Scientist: The target is Cytochrome b5 heme-binding domain-containing protein: MAGKFEPKVPVQLDPPKDDPISPEELAKANGENGGKCYVAIKGIVYDVTGNKAYQPGGAYHVFAGKDASRALGKTSTKPEDVSPEWRDLPEKEQSTLNDWITFFSKRYNVVGKVQGATNFE

The starting nanobody, numbered sequentially along its chain, is: EVQLVESGGGLVQPGRSLTLSCAASGFAFILLMMTWYRQAPGKQRELVAFIDNFVKNYADSVKGRFTISRDNAKNSIYLQMNSLRPEDTALYYCAAQPAFTVPIEENVDYWGQGTQVTVSS

Predicted complex (target, then binder):
Amino acid sequence: MAGKFEPKVPVQLDPPKDDPISPEELAKANGENGGKCYVAIKGIVYDVTGNKAYQPGGAYHVFAGKDASRALGKTSTKPEDVSPEWRDLPEKEQSTLNDWITFFSKRYNVVGKVQGATNFE
Amino acid sequence: EVQLVESGGGLVQPGRSLTLSCAASGFAFILLMMTWYRQAPGKQRELVAFIDNFVKNYADSVKGRFTISRDNAKNSIYLQMNSLRPEDTALYYCAAQPAFTVPIEENVDYWGQGTQVTVSS
């Protein structure tokens, strides 16, 4: 049977890239003016460009141009939870974070890694 | 495959309450945004409410009267409809789409068959 993470409509994905992406470049990719939109998870940068839910006014814009690791693990959209730190989360929340990583990896191209990040795993 | 089965519709007097249920079958439930839509005779289908694990919201016409909730253990969502009015009369549909998308019909992957709510004055 298809895995629980597979999208209903097949998505063609590029091979993952490992190019360094500076924190400044990440922050600029915030979906404003229909521009590029990135979300980093455990320091890995996903290209969510075109998904209006991450654009200004969207429910998940708080993640745009940021590392959302902690927020995804905690199932939170509070701005104070949008941060790279996830290792202190309870095991259940770390498992939740890993499920979301699989979800993103099936749907969005990986365009690089956040330069200087220390939260890869 | 995800399948959605609505229940709880019926005929009620104005000012009364109903609870709609939607049971999802399929292993992907935690990754879904769940929505309620409704379609009155001769009208376009409209969003009533949506919920995922992060956020929920409502159409302006039902705010304060309707409450959407989610039970991941039962793969179900509910719509508590209080202070029902004749204009709430409609066929109510449960729908599902991927998490982190905008709650519009274009993004819906799965539809239920609908449950009728009739509020007779």

Colleague: All structures and binding changes here are computational predictions, not measurements.

Scientist: The first step changes the binder's Met33 to Ile, in CDR1. Is that a better binder than the start?

Colleague: No, it's predicted to be far poorer, so the start remains the incumbent. Either residue only grazes target Tyr60. Elsewhere, binder Asn53 gains contact with target Thr75, while binder Phe54 loses target Leu72, suggesting an indirect disturbance of CDR2.

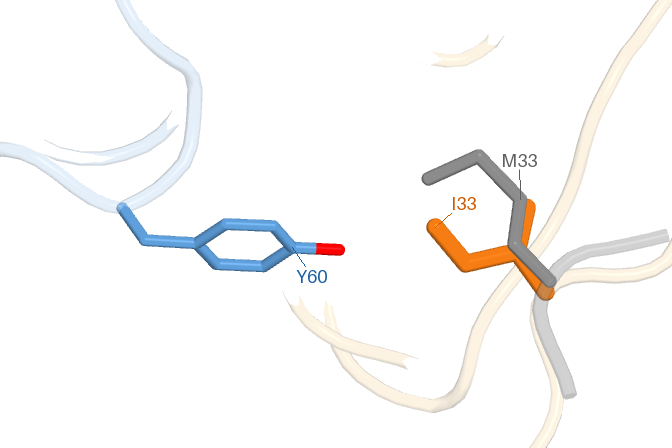
Met33 to Ile beside target Tyr60, with the old side chain gray, the new one orange and the target blue. Only one of the repeated predictions is pictured each time, with dashes for its possible hydrogen bonds; only those that persist from model to model count as bonds in the text.

Scientist: Where does Phe27 to Met in CDR1, with Phe100 to Ile in CDR3, land against the incumbent?

Colleague: Far below it in the predictions. Phe27 rests against target Lys4, and Phe100 against target Tyr54, Tyr60, Leu72, Trp100 and Phe104. The variant has no reliable bound structure, and neither change can be blamed alone.

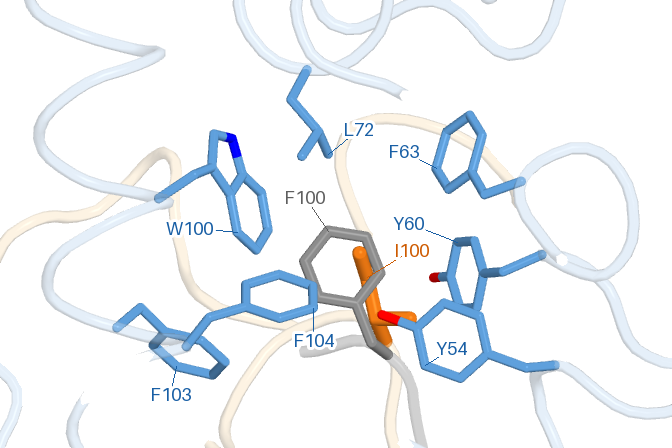
Phe100 to Ile among target Tyr54, Tyr60, Trp100 and Phe104.

Scientist: How does Phe54 to Leu in CDR2, with Phe100 to Asn, look for binding?

Colleague: Poor; predicted binding deteriorates sharply. Phe54 lies against target Tyr60, Leu72, Trp100 and the loop from Thr75 to Thr77. The new contacts are uncertain, but losing that ring while making position 100 polar probably sacrifices hydrophobic packing.

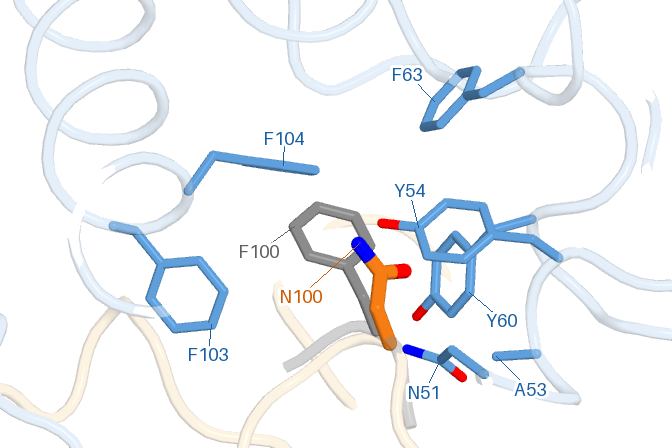
Phe100 to Asn, overlaid on the incumbent's pose, near target Asn51, Tyr54, Tyr60 and Phe104.

Scientist: Does Phe100 to Val with Asp109 to Gly, both in CDR3, hurt binding?

Colleague: Yes, modelled binding suffers badly, with no dependable placement. Valine may be too short for Phe100's aromatic pocket. Asp109 touches target Lys8 and forms a backbone hydrogen bond with it, which flexible glycine might loosen. Either change could be responsible.

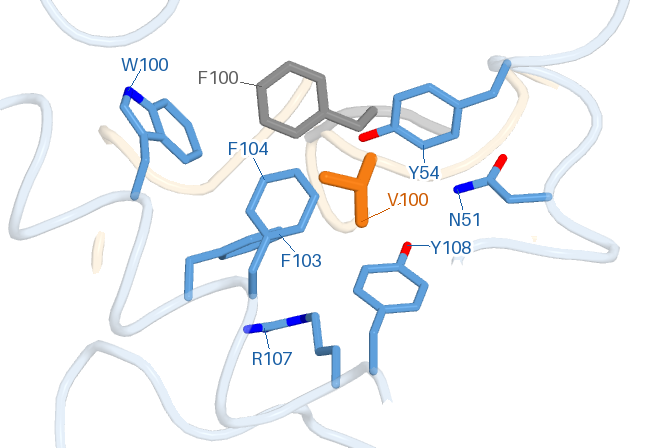
Phe100 to Val, overlaid on the incumbent's pose, near target Tyr54, Trp100, Phe103 and Phe104.

Scientist: Does Asn53 to Gly in CDR2, with Phe100 to Leu, make a better binder?

Colleague: Yes, it's predicted to be better and becomes the incumbent. Position 53 only brushes target Thr75, before and after. Leu100 keeps the backbone hydrogen bond to target Asn51 and the packing against Tyr60, Trp100 and Phe104, giving up Tyr54 and Leu72. Binder Phe27 also gains target Phe5, and binder Leu31 gains target Asp99. This step alone cannot divide the credit.

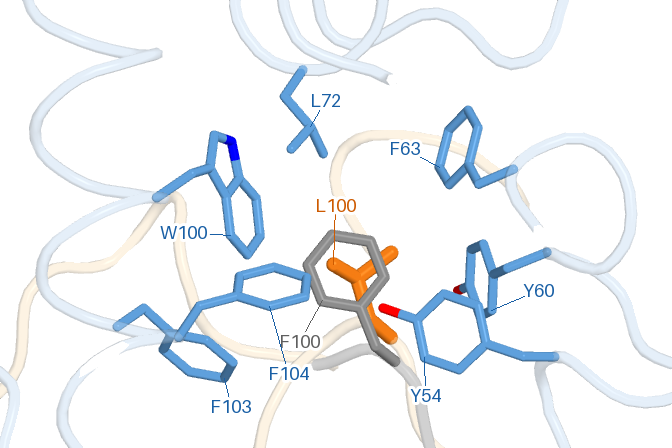
Phe100 to Leu among target Tyr54, Tyr60, Leu72, Trp100 and Phe104.

Scientist: Where does Asn57 to Gly, in CDR2, land?

Colleague: Above the incumbent in predicted binding, so it is carried forward. Neither residue makes lasting contact with the target, so the contacts don't explain the gain.

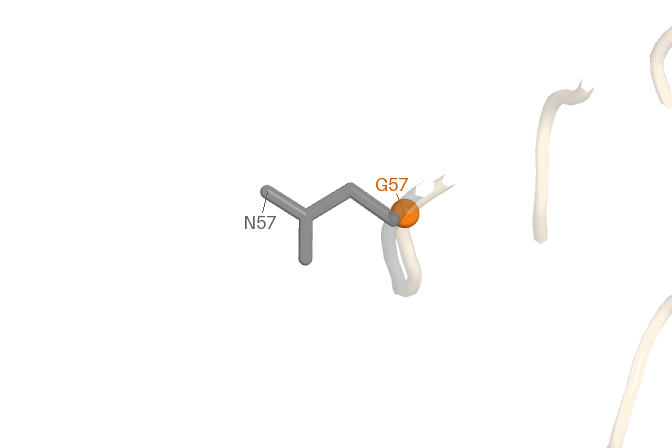
Asn57 to Gly, with no target residue close enough to draw.

Scientist: How does Gly26 to Lys in CDR1, with Asp52 to Arg in CDR2, look?

Colleague: Poor; computed binding falls steeply. Gly26 skims target Gly3 and Lys4, while Asp52 hydrogen-bonds to target Tyr60. The variant cannot be placed reliably, but bulky arginine could break that bond, and lysine could repel Lys4.

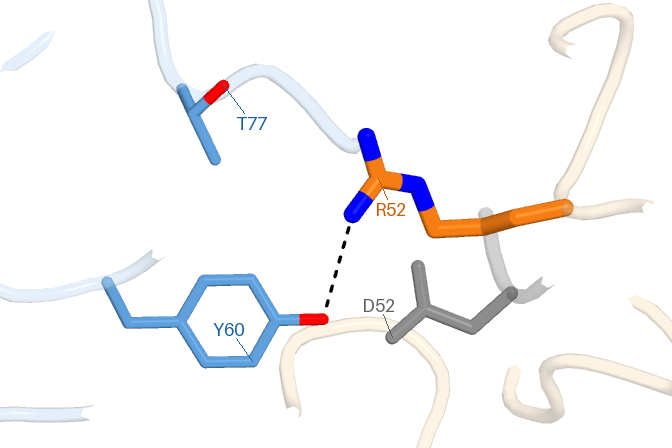
Asp52 to Arg near target Tyr60 and Thr77.

Scientist: Does Asp52 to Ser, with Val102 to Met in CDR3, hurt binding?

Colleague: Yes, predicted binding suffers greatly. Ser52 loses the bond to target Tyr60, and Met102 touches only target Ala53, where valine also reaches Lys52. Binder Ala28 and Leu100 lose backbone hydrogen bonds to target Lys4 and Asn51, respectively, and binder Leu31 leaves target Phe103. New contacts, from binder Ile30 to target Thr75 and binder Val108 to target Lys8, apparently don't compensate.

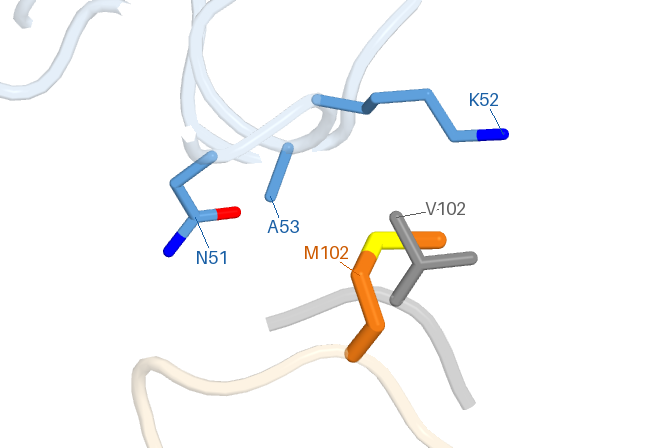
Val102 to Met beside target Asn51, Lys52 and Ala53.

Scientist: Is the Leu100 to Phe version better than the incumbent?

Colleague: No, it's predicted to be poorer, so leucine stays. Phenylalanine regains target Tyr54 and Leu72, but the backbone bond between binder Ala28 and target Lys4 disappears. Perhaps the larger ring shifts how the binder sits. With position 100 isolated, touching more residues does not mean a better fit.

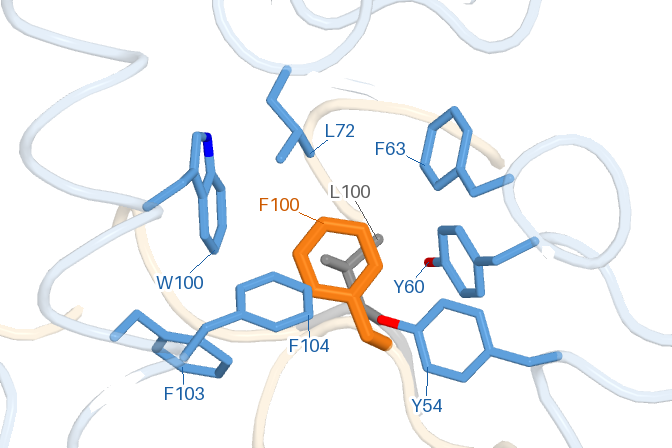
Leu100 to Phe among target Tyr54, Tyr60, Leu72 and Trp100.

Scientist: Where does Phe54 to Leu land on its own?

Colleague: Far below the incumbent, as computed. Phe54 now touches target Phe63 as well as its earlier partners. No trustworthy arrangement emerges with leucine, which probably cannot cover this pocket as a broad, flat ring does.

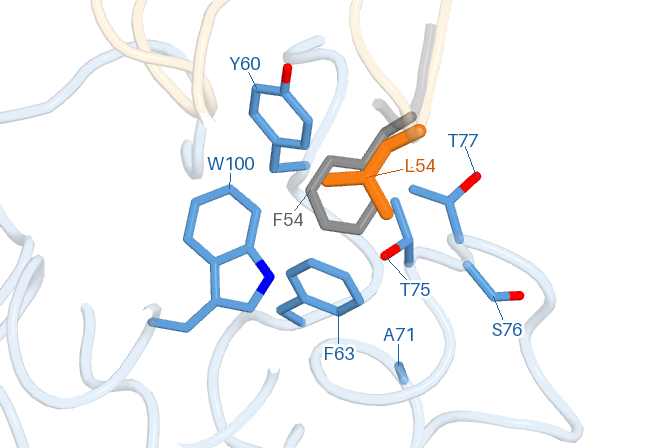
Phe54 to Leu among target Tyr60, Phe63, Thr75, Thr77 and Trp100.

Scientist: How does Leu31 to Gly, in CDR1, look for binding?

Colleague: Promising: predicted binding improves, making this the incumbent. Leu31 lies against target Phe5, Asp99, Trp100 and Phe103, a patch glycine hardly reaches. However, neighboring binder Ile30 now settles onto Phe5 and Trp100, perhaps because glycine gives it room. That may outweigh the losses: binder Phe27's contact and Ala28's backbone bond with target Lys4, and binder Pro98's contact with target Phe103.

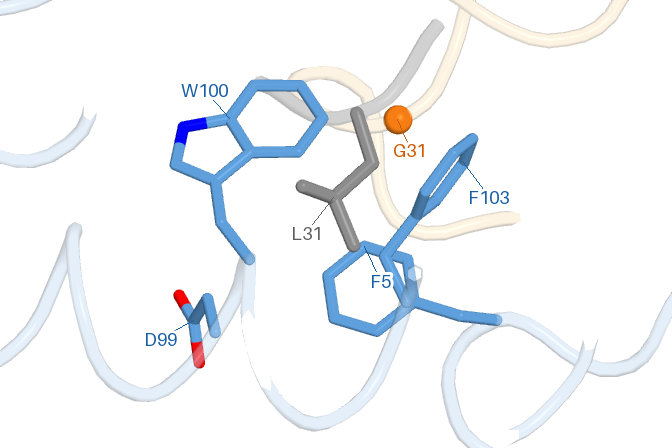
Leu31 to Gly beside target Phe5, Asp99, Trp100 and Phe103.

Scientist: Does Phe54 to His hurt binding?

Colleague: Yes, binding is expected to suffer severely. Histidine's contacts are unresolved, but its smaller, more polar ring probably suits target Phe63, Leu72 and Trp100 less well than phenylalanine does.

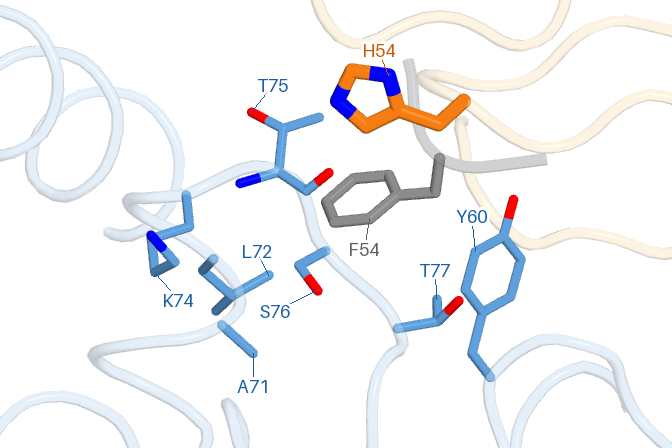
Phe54 to His, overlaid on the incumbent's pose, near target Tyr60, Leu72, Thr75 and Thr77.

Scientist: Is the Asp52 to Leu version a better binder?

Colleague: No, it's predicted to be much poorer, and its position on the target is uncertain. Leucine's side chain cannot accept a hydrogen bond from target Tyr60 as aspartate's can, a likely reason for the loss.

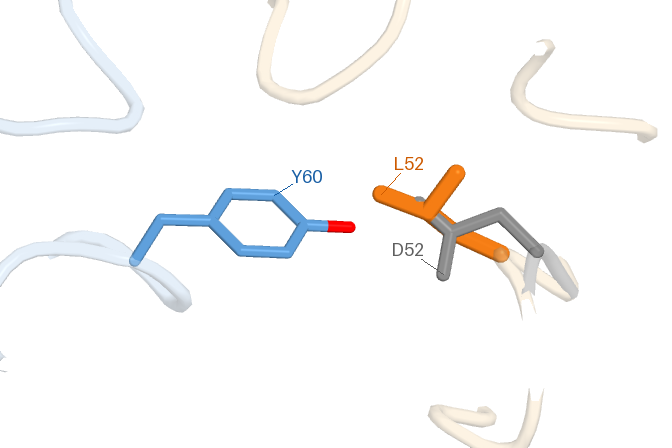
Asp52 to Leu, overlaid on the incumbent's pose, beside target Tyr60.

Scientist: Where does Ala99 to Val, in CDR3, land?

Colleague: Far below the incumbent in modelled binding. Alanine touches target Trp100; valine keeps that and adds Phe103. The contacts don't explain the drop, though a branched side chain might crowd a tight space.

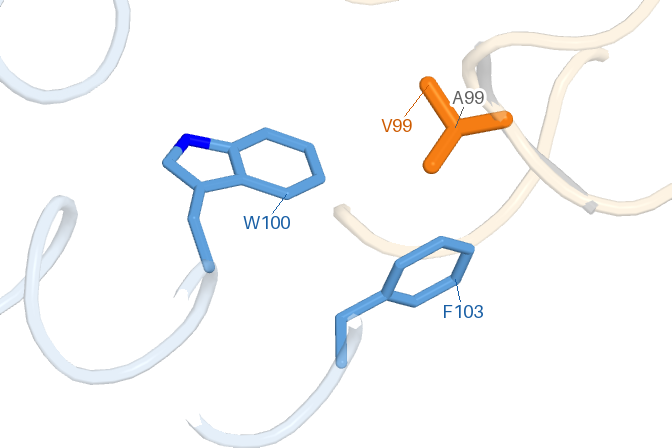
Ala99 to Val beside target Trp100 and Phe103.

Scientist: How does Leu100 to Lys with Tyr110 to Leu, both in CDR3, look?

Colleague: Poor; predicted binding deteriorates greatly, leaving no credible bound arrangement. Lysine would bring a charge into Leu100's aromatic pocket, and replacing Tyr110 removes a ring resting on target Lys8. Either could contribute.

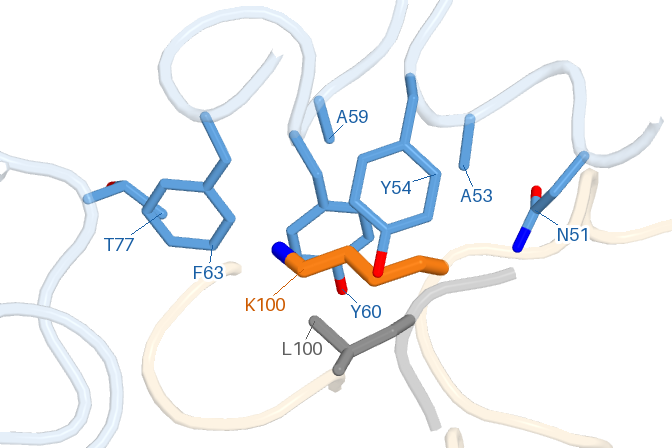
Leu100 to Lys, overlaid on the incumbent's pose, near target Asn51, Tyr54, Tyr60 and Phe63.

Scientist: Which design is best overall?

Colleague: The one carrying Leu31 to Gly, Asn53 to Gly, Asn57 to Gly and Phe100 to Leu. Its interface is confidently modelled, and it is predicted to bind far better than the start: EVQLVESGGGLVQPGRSLTLSCAASGFAFIGLMMTWYRQAPGKQRELVAFIDGFVKGYADSVKGRFTISRDNAKNSIYLQMNSLRPEDTALYYCAAQPALTVPIEENVDYWGQGTQVTVSS

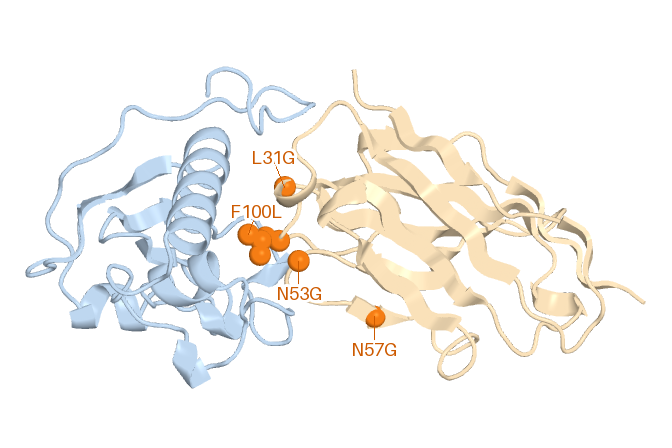
The final complex, with the target pale blue, the binder pale orange and side chains that differ from the start as orange spheres.

Scientist: What does this target want from a binder?

Colleague: The predictions favor well-fitted hydrophobic side chains around target Tyr60 and Trp100. On the binder, that means phenylalanine at 54, leucine over phenylalanine at 100 and small alanine at 99, with Asp52 hydrogen-bonding to target Tyr60. They also favor methionine over isoleucine at 33, and glycine at 31 and 57; Gly53's own contribution is unknown.

Around that core, binder Phe27, Ala28 and Ile30 cover target Phe5, binder Val102 meets target Lys52 and Ala53, and binder Asp109 and Tyr110 hold target Lys8.

The predictions argue against shrinking Phe54, replacing Asp52 or enlarging Ala99. Polar, charged or beta-branched residues at 100 also look unfavorable, although they appear only alongside other changes.